The target is the GntR C-terminal domain-containing protein from Streptomyces.

Target sequence: MTRASIRAALIDLEAQGLVERIRNRGSRVRVVTVDEAVAITECRMVLEGLCAAKAAVAATDEQLDELTDLGTAMTKAVADGEPMTYSDLNHELHARIREFSGQRTAVELLERLNAQLVRHRLQLALRPGRPQQSLNEHLAMIEAMRARDPQAAEAAVRAHPAGVIDALRD

Starting minibinder: QDFKLDKDDVLEIMAFQELLREKYPDLDDEEIYDMVAYAYIYDDDDDDDDEEDEKLEKNIKKELRKMKKVLAFVDD

Every structure and binding outcome described here was computed, not measured.

## Variant 1

Mutating binder leucine 11 to histidine, glutamate 12 to lysine, glutamate 18 to aspartate and tyrosine 38 to glutamine sharply weakened predicted binding. No reliable pose emerged, so the starting design remained the baseline. Binder Glu12 had formed a salt bridge with target Arg28, which lysine might repel. Binder Tyr38 had covered target Ile6, Arg7 and Leu10 with a ring that glutamine lacks.

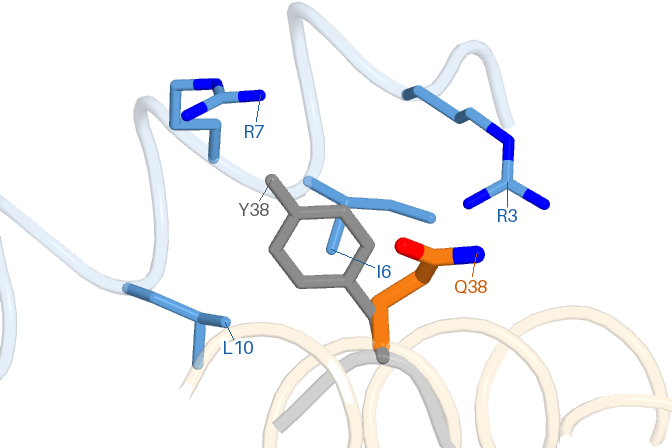
Tyrosine 38 to glutamine, overlaid on the earlier pose, with the old side chain gray, the new one orange and target Arg3, Ile6, Arg7 and Leu10 blue. Each close-up shows one of several predicted models, with close polar atoms joined by dashes; the text goes by what most predictions agree on, which may be fewer bonds.

## Variant 2

Next came aspartate 8 to glutamine, leucine 19 to phenylalanine, tyrosine 38 to glutamine and aspartate 48 to tryptophan: predicted binding worsened greatly. Again the complex could not be modelled dependably. Losing the binder's Tyr38 ring was a recurring suspect, but phenylalanine may also have crowded target Leu18 and Ala115, where binder Leu19 had rested.

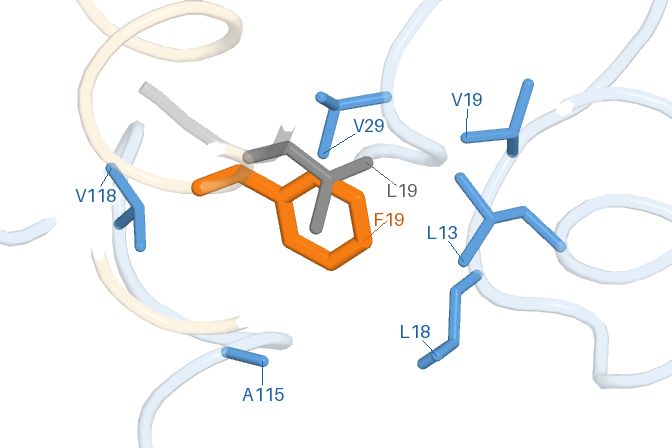
Leucine 19 to phenylalanine near target Leu18, Val29, Ala115 and Val118.

## Variant 3

After lysine 23 to methionine, tyrosine 40 to tryptophan, lysine 69 to proline and phenylalanine 73 to leucine, the modelled interface was plausibly more stable. This became the baseline.

Binder Met23, in helix 1, gave up lysine's hydrogen bond to target Gln16 but stayed against target Leu13 and Leu18, greasy neighbors that should suit an uncharged chain. Binder Trp40 still lay against target Arg28. In the binder's tail, Pro69 and Leu73 grazed the target, and Val70 reached target Leu122. No single mutation could be credited.

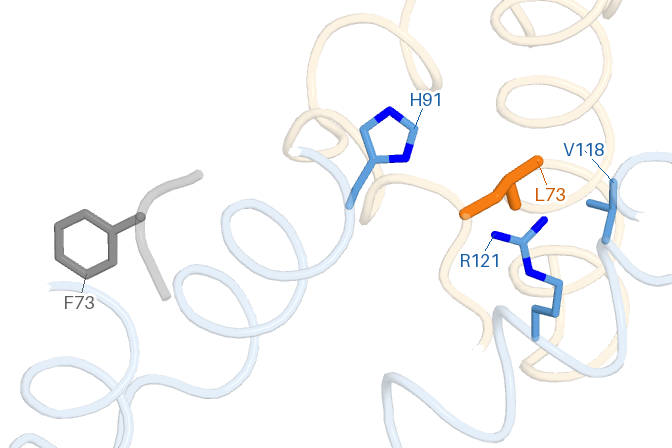
Phenylalanine 73 to leucine near target His91, Val118 and Arg121, with the old binder overlaid on the new pose.

## Variant 4

Introducing leucine 19 to lysine, methionine 23 to lysine, aspartate 34 to glutamate and aspartate 44 to glutamate shifted predicted binding far downward, leaving no trustworthy pose. Binder Leu19 had nestled among target Leu18, Val29, Ala115 and Val118. Burying a charge there seemed the likeliest problem, since the starting design had tolerated lysine at 23.

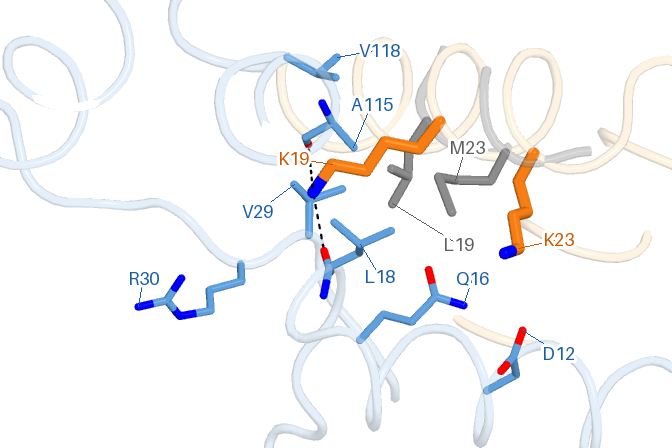
Leucine 19 to lysine and methionine 23 to lysine near target Gln16, Leu18, Val29, Ala115 and Val118.

## Variant 5

This variant combined leucine 11 to glutamine, alanine 15 to glycine, glutamate 18 to tryptophan and aspartate 34 to arginine, and predicted binding worsened. Binder Ala15 had sat against target Arg119, whereas glycine only skimmed it and may have loosened helix 1. Binder Arg34 met target Ile6 but lost aspartate's hydrogen bond to the target's Met1 backbone. Binder Tyr42 also released target Arg3.

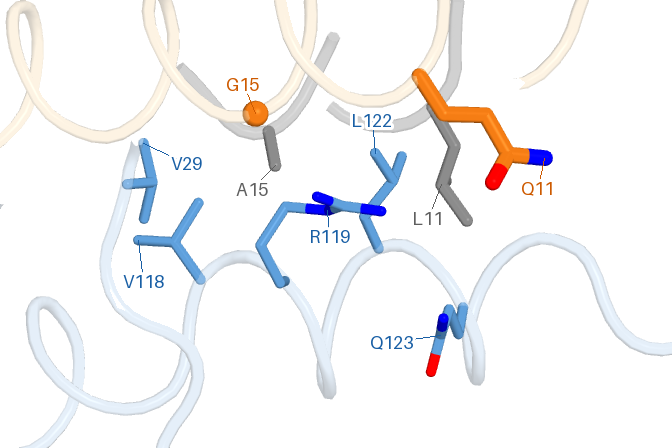
Alanine 15 to glycine and leucine 11 to glutamine near target Val118, Arg119 and Leu122.

## Variant 6

With methionine 14 to leucine, methionine 23 to aspartate, alanine 39 to valine and aspartate 43 to tryptophan, the interface was predicted to be far less stable. Without a credible pose, the cause was uncertain. Binder Asp23 would have put a charge beside target Leu13 and Leu18. Branched valine may have fitted poorly where binder Ala39, in helix 2, had touched target Leu10 and bonded backbone to backbone with target Ser27.

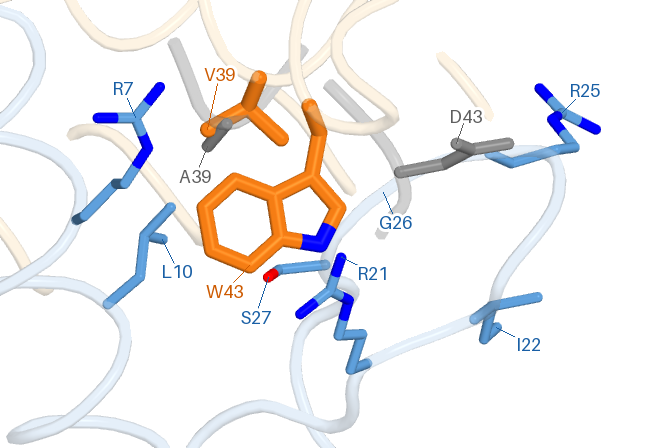
Aspartate 43 to tryptophan and alanine 39 to valine near target Leu10, Arg21 and Ser27.

## Variant 7

Placing tryptophan 40 to glutamate, aspartate 49 to glutamine, valine 70 to arginine and leucine 71 to isoleucine in the baseline left predicted binding about where it was, and they were not kept. The trades may have cancelled. Binder Glu40 replaced ring contact with a salt bridge to target Arg28, while binder Gln49 lost one to target Arg3. Binder Arg70 left target Leu122, but binder Ile71 took over there and added target Leu126.

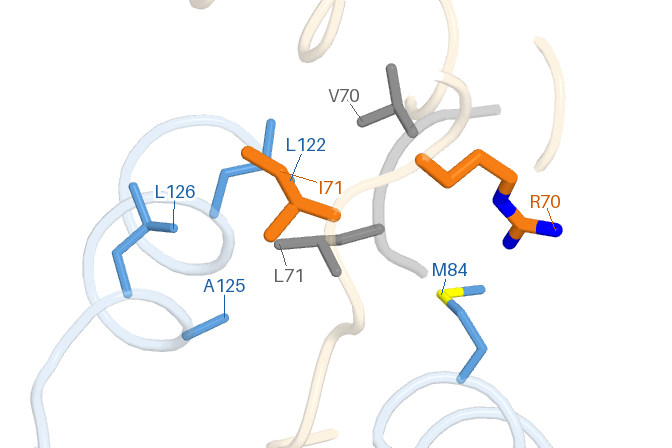
Leucine 71 to isoleucine and valine 70 to arginine near target Met84, Leu122 and Leu126, with the old binder overlaid on the new pose.

## Variant 8

Here the mutations were glutamate 12 to glutamine, leucine 20 to isoleucine, glutamate 22 to proline and leucine 73 to tyrosine, and predicted binding roughly held. The baseline was unchanged. Binder Gln12 gained a hydrogen bond to the target's Val29 backbone, and binder Tyr73 leaned on target His91. Perhaps offsetting this, binder Pro22 lost the salt bridge to target Arg121 and put a poor helix former into helix 1.

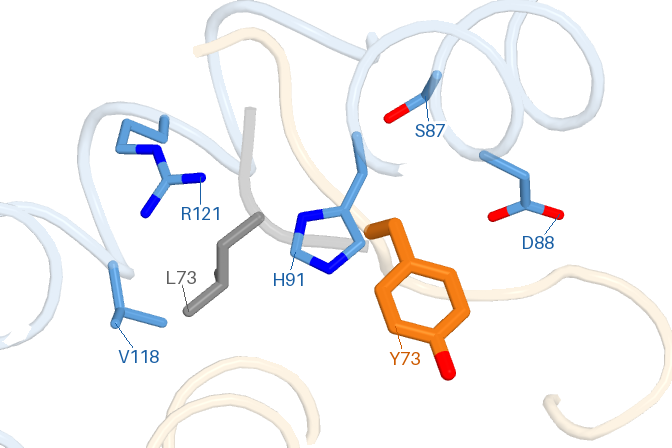
Leucine 73 to tyrosine near target His91, Val118 and Arg121.

## Variant 9

Following phenylalanine 16 to leucine, alanine 39 to glutamine, tryptophan 40 to glutamine and glutamate 57 to serine, the computed interface was much less stable. Binder Phe16 had spanned target Leu10, Val19, Ser27, Arg28 and Val29; the smaller leucine kept only Val29. Binder Gln39 lost target Leu10, binder Gln40 lost target Arg28, and binder Ser57 lost the salt bridge to target Arg3. Together these probably hollowed out the interface.

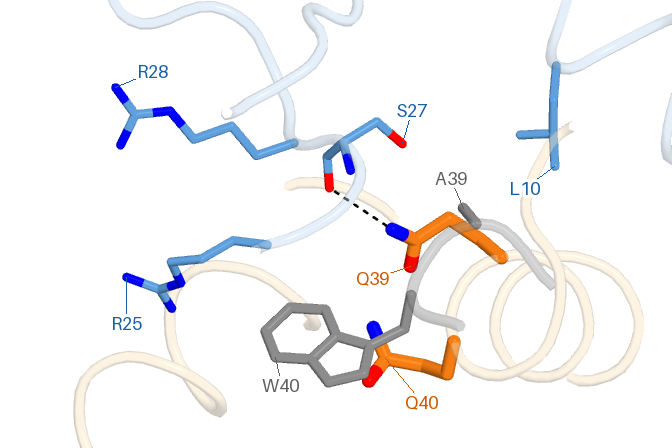
Alanine 39 to glutamine and tryptophan 40 to glutamine near target Leu10, Ser27 and Arg28.

## Variant 10

Mutating alanine 15 to tryptophan, tyrosine 24 to tryptophan, proline 69 to leucine and leucine 73 to valine moved predicted binding steeply downward. The contacts did not readily explain this. Binder Trp15 reached target Val29, Val118, Arg119 and Leu122, and binder Trp24 stayed against target Ala9 and Leu13. Possibly the large ring at 15 wedged helix 1 out of its preferred position.

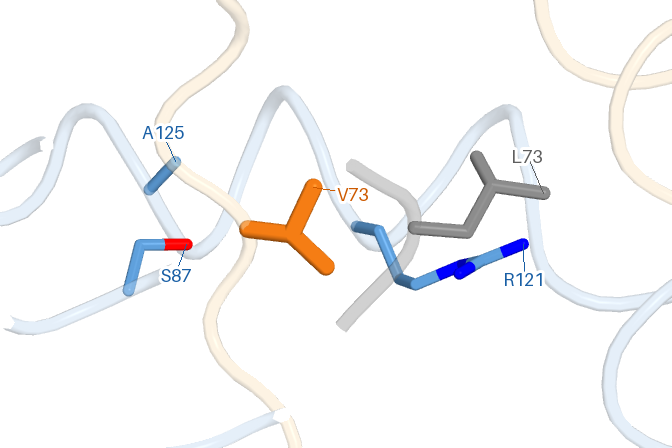
Leucine 73 to valine near target Ser87, Arg121 and Ala125, with the old binder overlaid on the new pose.

## Variant 11

The next set was alanine 15 to glutamate, tyrosine 38 to methionine, aspartate 47 to valine and leucine 71 to isoleucine, and predicted binding declined. Binder Glu15 formed a salt bridge with target Arg119 but brought its charge against target Val29, Val118 and Leu122, a potentially costly trade. Binder Met38 lost both tyrosine's contact with target Leu10 and its hydrogen bond to target Arg7.

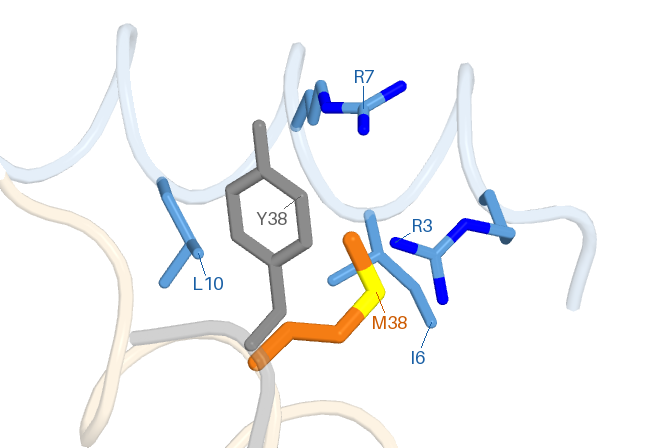
Tyrosine 38 to methionine near target Arg3, Ile6, Arg7 and Leu10.

## Variant 12

After glutamate 12 to glutamine, glutamate 18 to leucine, glutamate 22 to glutamine and aspartate 44 to isoleucine, the modelled interface was plausibly more stable. This became the baseline.

Binder Ile44 exchanged a salt bridge with target Arg21 for broad contact with target Arg7, Leu10, Ile11 and Arg21. Binder Leu18 settled against target Leu122, and binder Gln22 traded its salt bridge with target Arg121 for a hydrogen bond to the target's Glu111 backbone. Binder Gln12 bonded to the target's Val29 backbone, as it had in variant 8 without a net gain. Covering nonpolar surface may have mattered more than the lost charge pairs.

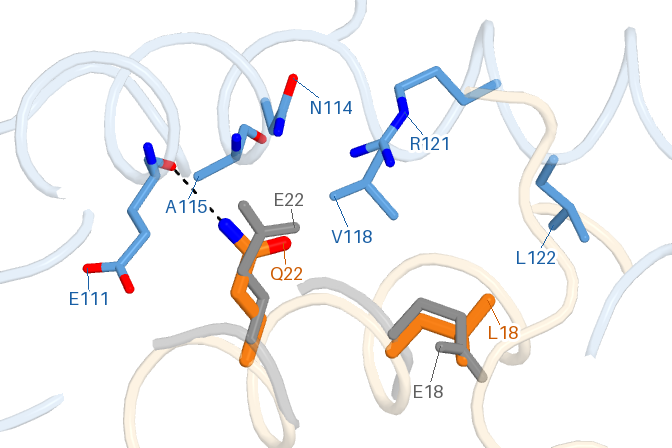
Glutamate 22 to glutamine and glutamate 18 to leucine near target Glu111, Ala115, Arg121 and Leu122.

## Variant 13

Introducing alanine 15 to proline, glutamine 22 to phenylalanine, aspartate 34 to glycine and alanine 72 to lysine lowered predicted binding drastically. Binder Phe22 met target Val118 but could not keep the hydrogen bond to target Glu111. Binder Pro15 may have distorted helix 1, since nearby Gln12 lost target Arg28 and its bond to target Val29. A new salt bridge from binder Lys72 to target Asp88 did not compensate.

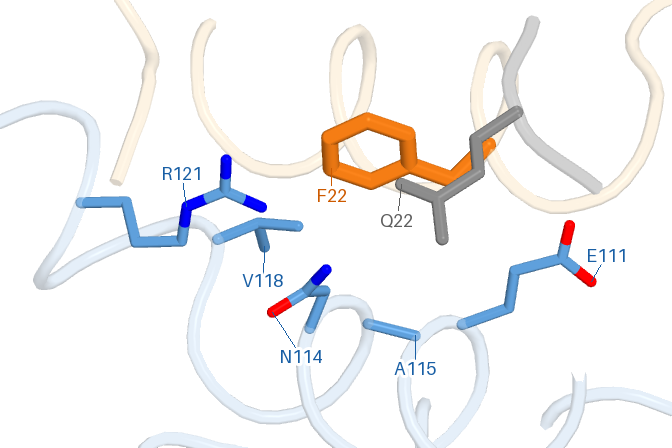
Glutamine 22 to phenylalanine near target Glu111, Ala115 and Val118.

## Variant 14

This variant carried glutamine 12 to aspartate, alanine 15 to aspartate, alanine 39 to valine and alanine 72 to tyrosine, and predicted binding worsened. Binder Asp12 formed salt bridges with target Arg25, Arg28 and Arg119, and binder Asp15 also paired with target Arg119. However, the hydrogen bonds to the target's Val29 and Ser27 backbones disappeared, and binder Asp15 pressed against target Val29 and Val118. Charge pairing apparently could not replace a close fit.

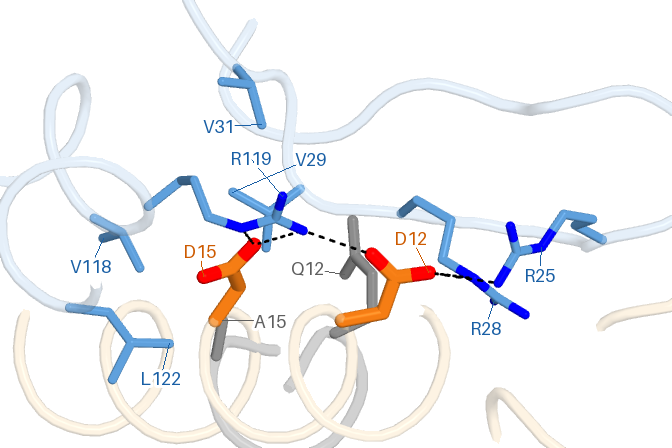
Alanine 15 to aspartate and glutamine 12 to aspartate near target Arg25, Arg28, Val29 and Arg119.

## Variant 15

With leucine 19 to alanine, alanine 39 to glycine, leucine 73 to phenylalanine and aspartate 75 to glutamate, the interface was predicted to be less stable. Binder Ala19 lost target Leu18 and Ala115, and binder Gly39 lost target Leu10. Binder Leu73 had by now been lying among target Met84, Ser87, Leu122, Ala125 and Leu126; phenylalanine kept only Met84. These losses probably outweighed binder Glu75's new salt bridge to target Arg130.

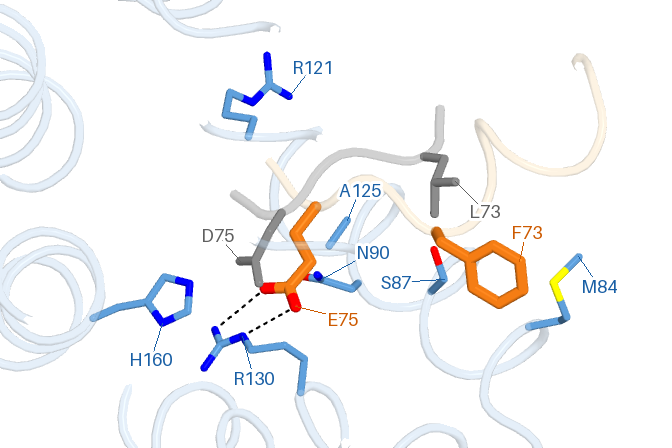
Aspartate 75 to glutamate and leucine 73 to phenylalanine near target Met84, Arg121 and Arg130.

## Variant 16

Mutating phenylalanine 16 to tryptophan, glutamine 22 to asparagine, lysine 55 to glutamate and valine 70 to alanine shifted predicted binding unfavorably. Binder Trp16 kept phenylalanine's partners and added a hydrogen bond to the target's Ser27 backbone, so the cost may have lain elsewhere. The shorter binder Asn22 lost its bond to target Glu111, and binder Ala70 no longer reached target Met84.

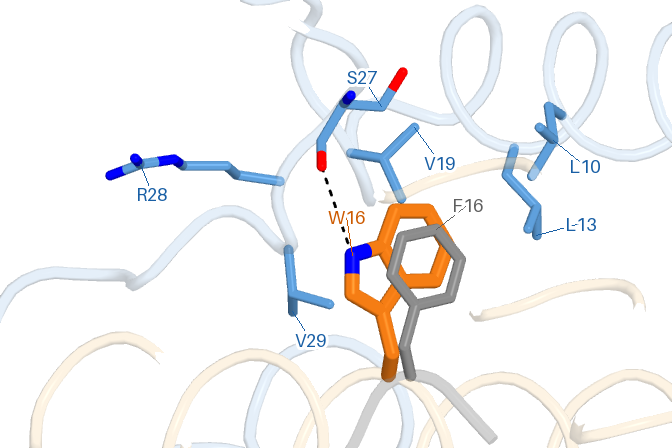
Phenylalanine 16 to tryptophan near target Leu10, Val19, Ser27, Arg28 and Val29.

## What the predictions favor

The best design was variant 12, which also carried the mutations of variant 3.

Final sequence: QDFKLDKDDVLQIMAFQLLLRQMYPDLDDEEIYDMVAYAWIYDIDDDDDDEEDEKLEKNIKKELRKMKPVLALVDD

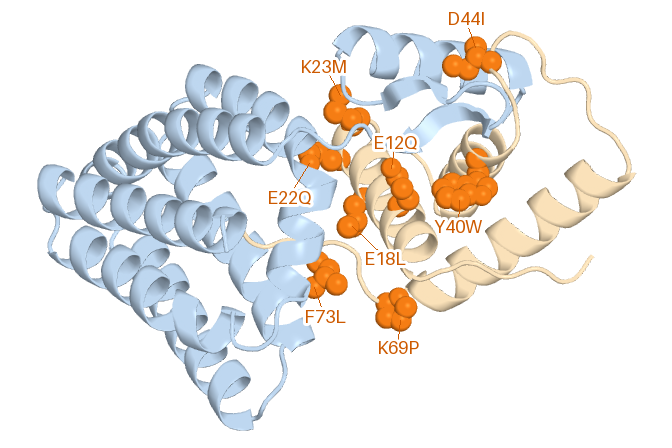
The final complex, with the target pale blue, the binder pale orange and side chains that differ from the start as orange spheres.

Because mutations came in groups, these preferences are inferences. The predictions favored a nonpolar core on binder helix 1: Phe16 against target Leu10, Val19 and Val29, Leu19 against target Leu18 and Val118, Met23 against target Leu13, and Met14 and Leu18 against target Leu122. Further along the binder, they favored aromatic Tyr38 over target Ile6 and Arg7, Trp40 beside target Arg28, hydrophobic Ile44 near target Ile11, and Leu73 near target Leu126. Binder glutamines at 12 and 22 supplied hydrogen bonds to the target's backbone.

Binder positions 15 and 39 appeared to need alanine, since every variant replacing either was predicted to bind less well. The models also argued against charge in the core, resizing binder Leu19 and removing the ring of binder Tyr38. Acidic residues suited the target's arginines at the rim, but extra salt bridges were no dependable substitute for nonpolar fit.